Side-chain recognition between a minibinder and an ECF sigma factor

The target, an RNA polymerase sigma-70 factor (ECF subfamily) from Anaeroplasma bactoclasticum, or possibly one domain of it: MNLEKLVVDYKAGNEKSFDKIYKETLPLVKSAILNYITDKDTVLDLIQDTYLTFVEKKESYNSHSFSAWIYTVAKNKALDYLKKKKEVLMDTTDIIPDNSISPCLTYVINKLEPNLREVFLLKVLVGYSSKKVSTSLGIDVSLVNKYYYEAKEILRKELKDYEVKWI

The starting design, an 87-residue minibinder: DSILEQVVLRVLALLEKSPDEGDEAFAELYQIVKRYIEIFDSGDVTEDDIKDFAKELKKSLRKYANGDSDFLDFLFALIYLVVQFDD

Folding the sequences together gives this model.
Amino acid sequence: MNLEKLVVDYKAGNEKSFDKIYKETLPLVKSAILNYITDKDTVLDLIQDTYLTFVEKKESYNSHSFSAWIYTVAKNKALDYLKKKKEVLMDTTDIIPDNSISPCLTYVINKLEPNLREVFLLKVLVGYSSKKVSTSLGIDVSLVNKYYYEAKEILRKELKDYEVKWI
Amino acid sequence: DSILEQVVLRVLALLEKSPDEGDEAFAELYQIVKRYIEIFDSGDVTEDDIKDFAKELKKSLRKYANGDSDFLDFLFALIYLVVQFDD
Repeated sequence: MNLEKLVVDYKAGNEKSFDKIYKETLPLVKSAILNYITDKDTVLDLIQDTYLTFVEKKESYNSHSFSAWIYTVAKNKALDYLKKKKEVLMDTTDIIPDNSISPCLTYVINKLEPNLREVFLLKVLVGYSSKKVSTSLGIDVSLVNKYYYEAKEILRKELKDYEVKWI
Repeated sequence: DSILEQVVLRVLALLEKSPDEGDEAFAELYQIVKRYIEIFDSGDVTEDDIKDFAKELKKSLRKYANGDSDFLDFLFALIYLVVQFDD
């Protein structure tokens, strides 16, 4: 499916194109947010905000790459949320409880350094090939392969230690 | 019980907790999980069978995890399979 054509069709008034755009890009939007946020209600809210931004700004969309654009929008929504949350929390010395979807998912996300995490989620959740990750993130395919392998090795070791708790 | 069987039972529990009978991806995943449980109960499971099933389960989990409901609970199962069954 040609995502750029779907966006053109949507801007021209074809409402069915939005549903296809949503289905095609939802994994990517989820991946962008999950790099930073594991709270279920917050993730769902930021997904909604991301698509509302697309609807509101469809006329100003840059035609370079819609996938890159909406990924960036989703990432910025997550980062803005974290900045706002940090400003609220600066007035306390207490450890802030993490209201996450699953302790095991939060555990996995937190074990990976940001660069490893981003590659891992694009490969696993979105199902991107290493070549697609490479073009999407602007890094060499060899580095993508290295990061993905390192992420799996880290998680394999960590999940062995917590295997009994999840199952 | 193998690690794969434990993942399958967890996925089954998640599917039964929040049934989505009208969803094609839910139905596909549910049938894959039920078939796998029957195969493991038979006791005649080869290494190639396990490998093929893990691949099928990962693909179906990714498809369902990218749907609208409770997807994040299934994401952990997908991650676990990817890490434990390296292709």

Nothing here was measured at the bench; structures and effects on binding are all computed predictions.

The site was a largely helical stretch of the target, with a hydrophobic middle that included L105, V108, F120, V124, L125 and L159. Target K30 and K40 lay toward one end, K152 and R156 toward the other, and W166 and I167 along one side. The binder laid its fourth helix across this surface, while its third helix reached target K30 and the backbone around L125, and its first approached W166 and I167. Each variant was made from the running best, initially the starting design, and compared with it.

The first mutation, D73Y, replaced an aspartate in the binder's fourth helix that only grazed target I101. The variant was predicted to bind far more weakly. It could not be placed on the target with confidence. So slight an original contact does not explain the loss, although both the added bulk and the missing negative charge could have mattered.

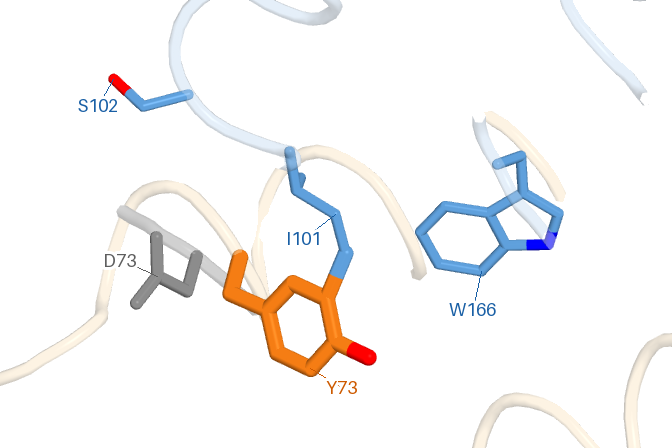
D73Y near target I101, S102 and W166, with the old side chain in gray, the new one in orange and target residues in blue. Here and below, any dashes link polar atoms that lie close in one sampled model; a bond that most other predictions lack is treated as absent in the text.

Q6Y put an aromatic ring in the first helix, where glutamine had rested against target I167. Predicted binding was greatly reduced, and no reliable arrangement of the complex emerged. A hydrophobic neighbor was evidently no guarantee that a rigid ring would fit in place of a flexible side chain.

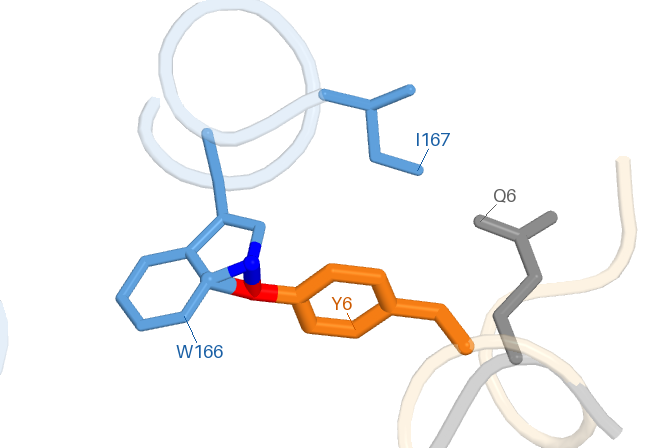
Q6Y beside target W166 and I167.

L72I exchanged one isomer for another near the start of the fourth helix, where leucine lay against target L34, K40, I101 and L105. This variant scored far below the running best, with its position on the target uncertain. Isoleucine branches closer to the backbone, so the result suggests that this pocket read shape as well as hydrophobicity.

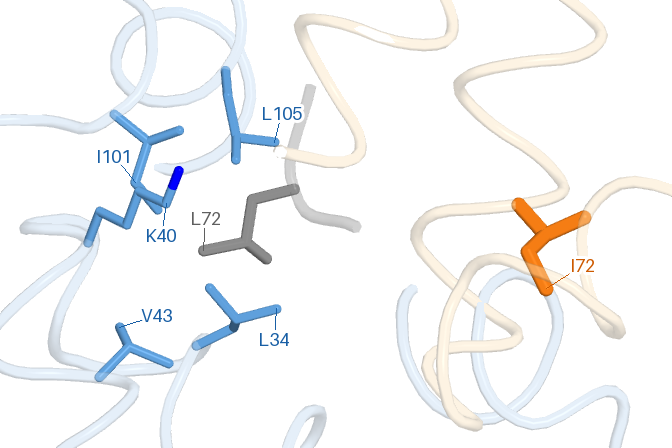
L72I, overlaid on the earlier design's pose, among target L34, K40, V43, I101 and L105.

Near the other end of that helix, V83Q altered a valine that contacted target L155, R156 and L159 and hydrogen-bonded to R156 through its backbone. The mutation was predicted to be severely damaging, leaving no credible binding mode. Glutamine keeps the same backbone groups, so the likelier difficulty was a longer, polar side chain among the target's leucines.

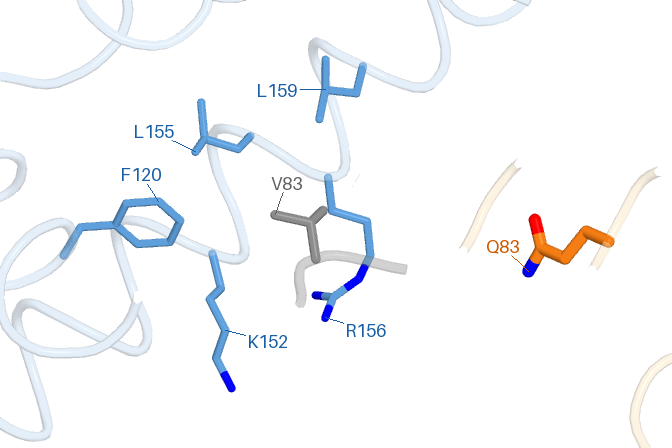
V83Q, overlaid on the earlier design's pose, with target F120, L155, R156 and L159.

L72K and I79E were made together. Binder L72 occupied the pocket beside target L34 and L105, and binder I79 sat against target V108 and F120. The pair was predicted to weaken binding greatly, and no well-defined complex was found. Burying a charge among nonpolar groups means stripping away its water with little compensation, which could apply to either mutation; their shares cannot be separated.

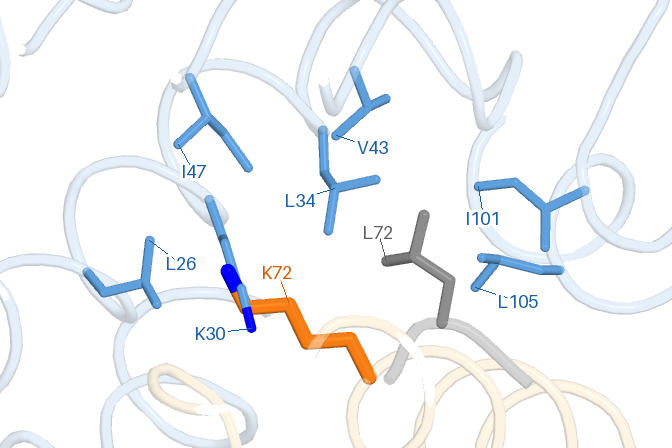
L72K, overlaid on the earlier design's pose, near target K30, L34, V43, I101 and L105.

Q6N shortened the glutamine next to target I167 by one methylene while keeping its amide. The variant scored far below the running best and had no dependable placement. With a larger and a smaller replacement both disfavored, glutamine's length and flexibility may have suited the position, though its modest contact hardly accounts for effects this large.

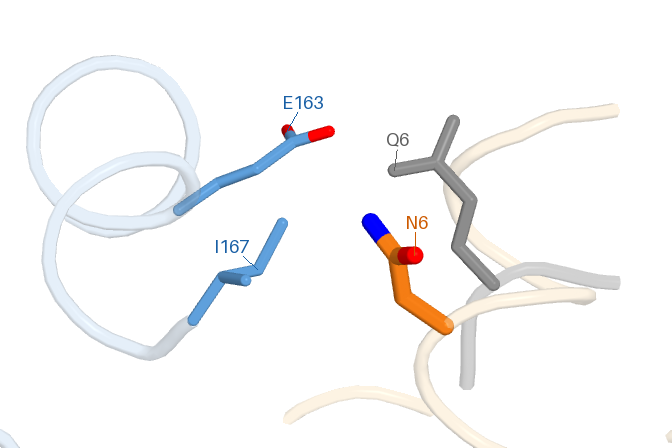
Q6N with target E163 and I167.

F71L removed the ring that lay against target K30 at the start of the fourth helix. Predicted binding was sharply reduced, and the binder's location became uncertain. A flat aromatic face can cover the hydrocarbon stem of a lysine, and the smaller leucine probably did this less well.

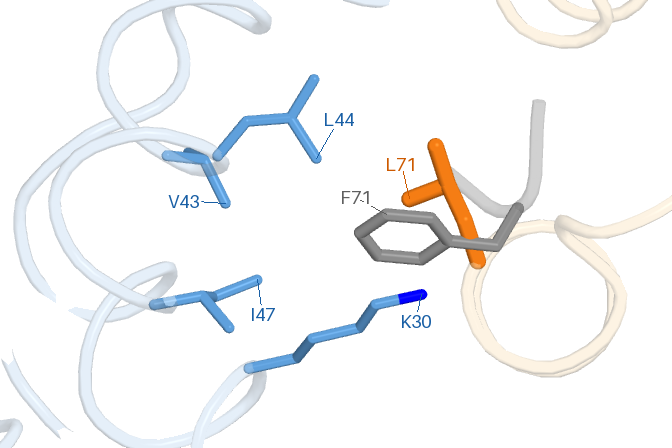
F71L near target K30, V43, L44 and I47.

The next variant combined A65Q and F76L. Binder A65, in the third helix, made a backbone hydrogen bond to target K30, while binder F76 nestled among target C104, V108, L159 and W166. The variant was predicted to bind much more weakly, without a trustworthy pose. Shrinking a well-surrounded ring was a plausible cause, but this pairing could not exclude an effect of the glutamine.

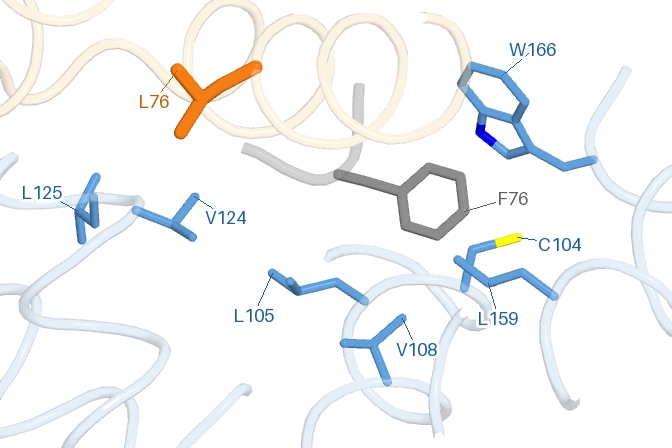
F76L, overlaid on the earlier design's pose, among target C104, L105, V108, L159 and W166.

R62E reversed a charge in the third helix. The arginine had hydrogen-bonded to the backbone of target V124 and lain along L125 and G127. The change was predicted to be highly damaging, and the complex was no longer convincingly modelled. Arginine can donate hydrogen bonds to backbone carbonyls, whereas glutamate is shorter and would present oxygen to oxygen, a likely mismatch.

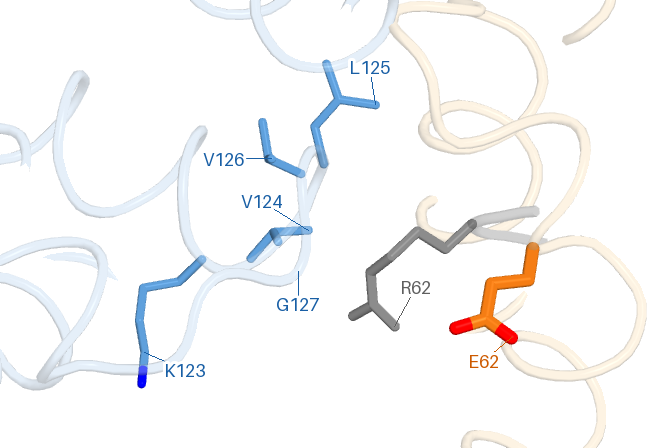
R62E, overlaid on the earlier design's pose, beside target K123, V124, L125, V126 and G127.

V7F enlarged a valine in the first helix that scarcely reached target W166. The variant was predicted to bind more tightly and became the running best. The new ring settled against W166, probably closing a gap that valine was too short to fill. Elsewhere, binder F71 gained contact with target L44, binder V83 with target F120, and the backbone of binder D86 hydrogen-bonded to target K152.

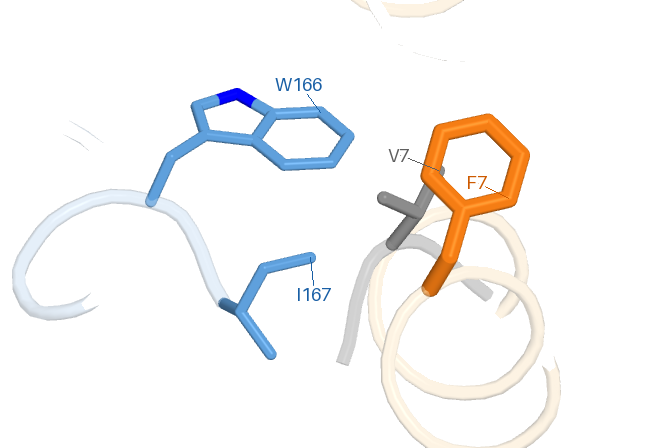
V7F with target W166 and I167.

With F7 in place, D73N neutralized an aspartate that now had no persistent contact with the target. Predicted binding was reduced. Asparagine made no lasting contact either. Binder I3, R10 and L72 picked up target E163, I167 and I101 respectively, while binder F71 lost target V43. These shifts offer no clear explanation. Both replacements of D73 removed its charge, which may have contributed through longer-range electrostatics or the stability of the binder's helix.

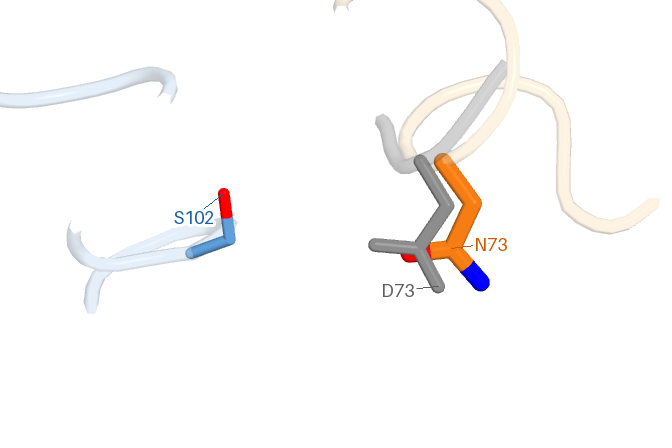
D73N near target S102.

N66L changed a third-helix asparagine that touched target P27, hydrogen-bonded to the backbone of target L125, and used its own backbone to bond with target K30. The variant scored far below the running best, and no secure pose was obtained. Leucine is similar in size but has no amide, so the side-chain bond to L125 was probably what it failed to replace.

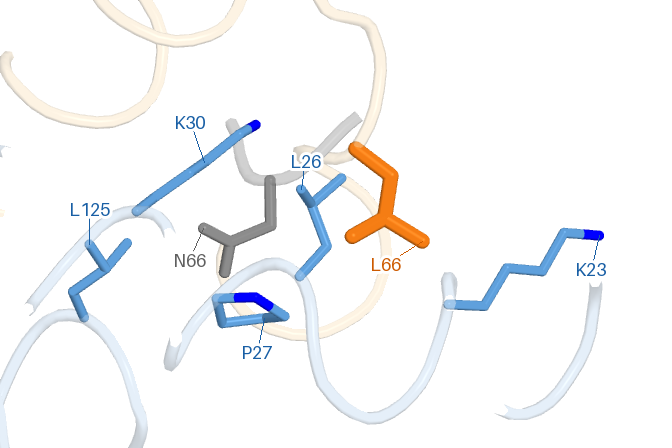
N66L among target L26, P27, K30 and L125.

L75I moved the branch point of a fourth-helix leucine lying against target L105 and L125. The mutation was predicted to be advantageous and was carried forward. Isoleucine kept both partners, while binder L72 gained target S102 and binder L78 gained target L125. A subtle reseating of the helix may have been responsible. The same substitution had been strongly disfavored at binder position 72, showing how much a conservative change depends on its surroundings.

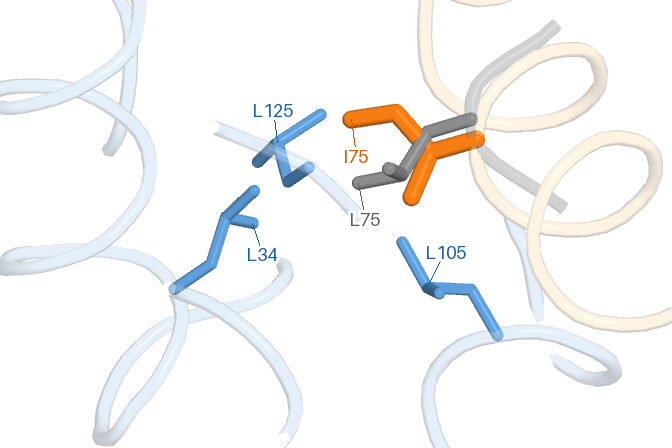
L75I with target L34, L105 and L125.

I75F then put a ring in place of that isoleucine, between target L105 and L125. Predicted binding was essentially unchanged, and I75 was retained. Phenylalanine kept those contacts and extended to target K30 and L34, and binder I79 gained target L125. The position apparently had room for a larger hydrophobic group, but touching more of the target brought no net benefit.

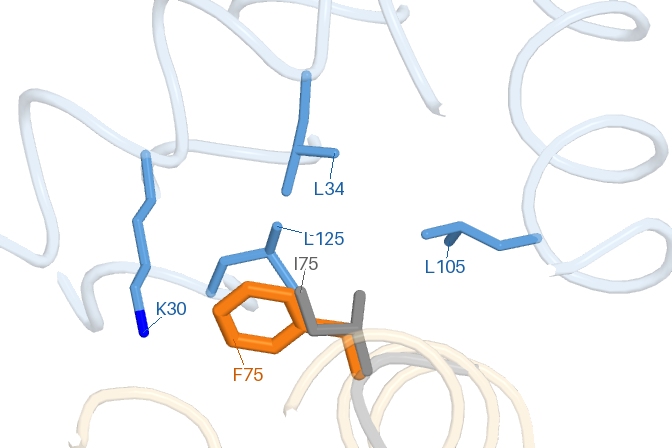
I75F with target K30, L34, L105 and L125.

Q84Y altered a glutamine near the end of the fourth helix that merely brushed target R156, L159, K160 and E163. It was predicted to be tolerated, scoring about level with the running best, and was not kept. Tyrosine lay against R156 and L159 and hydrogen-bonded to the backbone of R156 and K160. However, binder Y80 lost target L159 and E163, and binder V83 lost target F120, so the gains may have been offset by disturbing these neighbors.

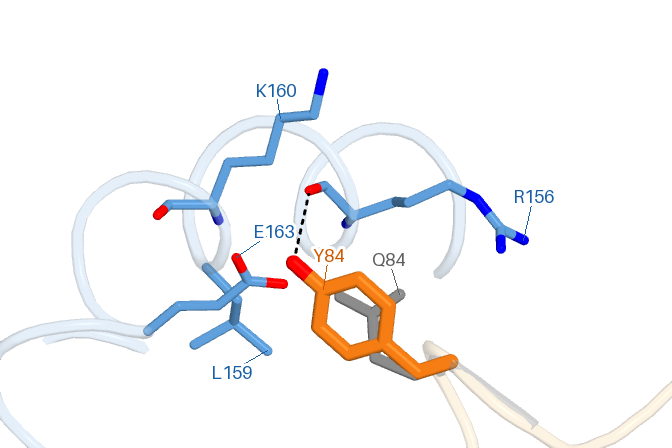
Q84Y beside target R156, L159, K160 and E163.

F76L was next made alone, trimming the ring surrounded by target C104, V108, L159 and W166. The variant was predicted to bind far more weakly. The binder shifted, and leucine held no steady contact with the target. Binder A65 lost its bond to target K30, binder L72 left target S102, and binder Y80 left target E163. The ring thus appeared to anchor the helix, and its removal may have been enough to explain the earlier result with A65Q.

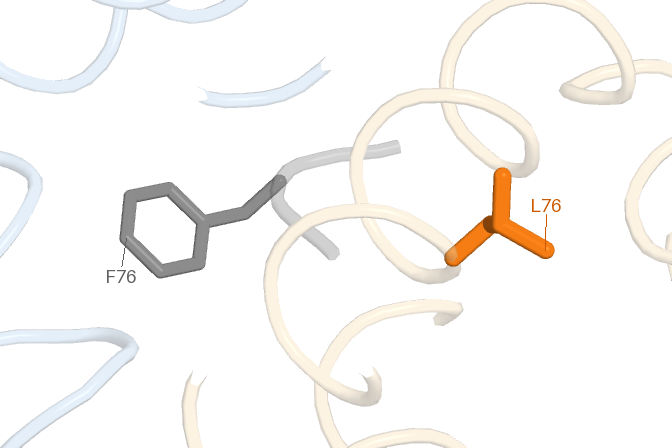
F76L, with the earlier binder overlaid on the variant's pose and no target residues drawn.

D68S and Q84M were introduced together. Binder D68, in the loop before the fourth helix, touched and hydrogen-bonded to target Y22, while binder Q84 skirted target R156, L159, K160 and E163. Predicted binding was improved, and both mutations were kept. S68 formed a backbone hydrogen bond to target K30 as binder G67 lost its own, and M84 lay against target R156 and L159. Binder L72 lost target S102 and binder Y80 lost target E163. Flexible methionine may have fitted where tyrosine crowded its neighbors, or serine may have eased the loop, but neither was tested alone.

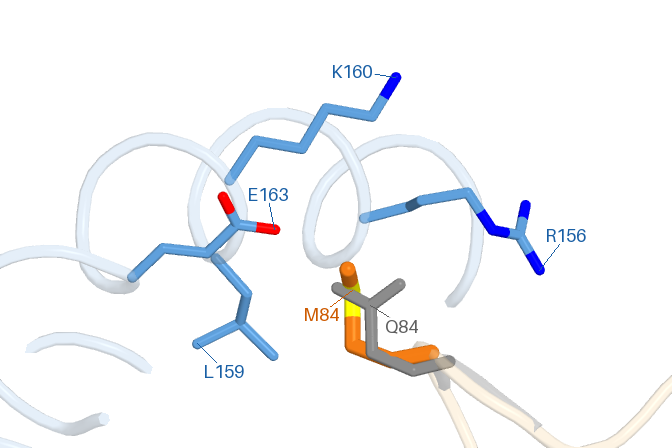
Q84M beside target R156, L159, K160 and E163.

That variant was the best design overall. Carrying V7F, L75I, D68S and Q84M, it had a confidently modelled interface and was predicted to bind far more tightly than the starting design.

Its sequence: DSILEQFVLRVLALLEKSPDEGDEAFAELYQIVKRYIEIFDSGDVTEDDIKDFAKELKKSLRKYANGSSDFLDFIFALIYLVVMFDD

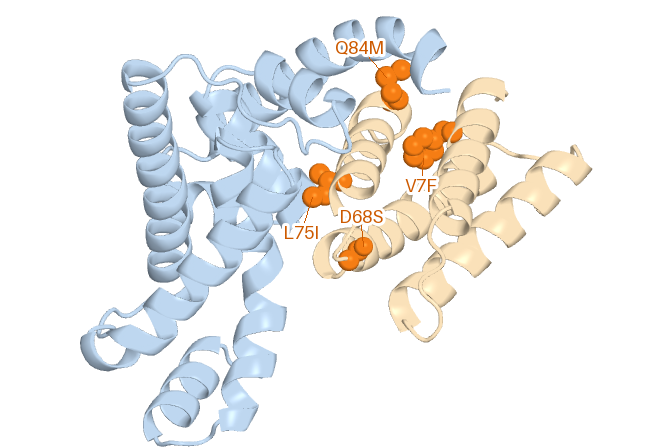
The final complex, with the target in pale blue, the binder in pale orange and side chains that differ from the start as orange spheres.

For this target, the predictions favor a helix with a closely fitted hydrophobic face. On the binder, that means phenylalanine at 76 against target V108, L159 and W166, phenylalanine at 71 over target K30, leucine at 72 beside target L105, and valine at 83 near target L155 and L159. Binder I79 belongs to the same face, though it was never changed alone. Binder position 75 is more permissive, with isoleucine preferred to leucine and phenylalanine about equal to isoleucine. A ring at binder position 7 is favored against target W166.

Around this core, the predictions favor binder R62 and N66 as hydrogen-bond partners for the target backbone at V124 and L125, and support S68 and M84 as a pair. They also favor keeping binder Q6 and D73, despite their sparse contacts. They argue against shrinking the rings at 71 and 76, changing the branching at 72, placing polar or charged groups on the hydrophobic face, or giving up the side-chain hydrogen-bond donors at 62 and 66.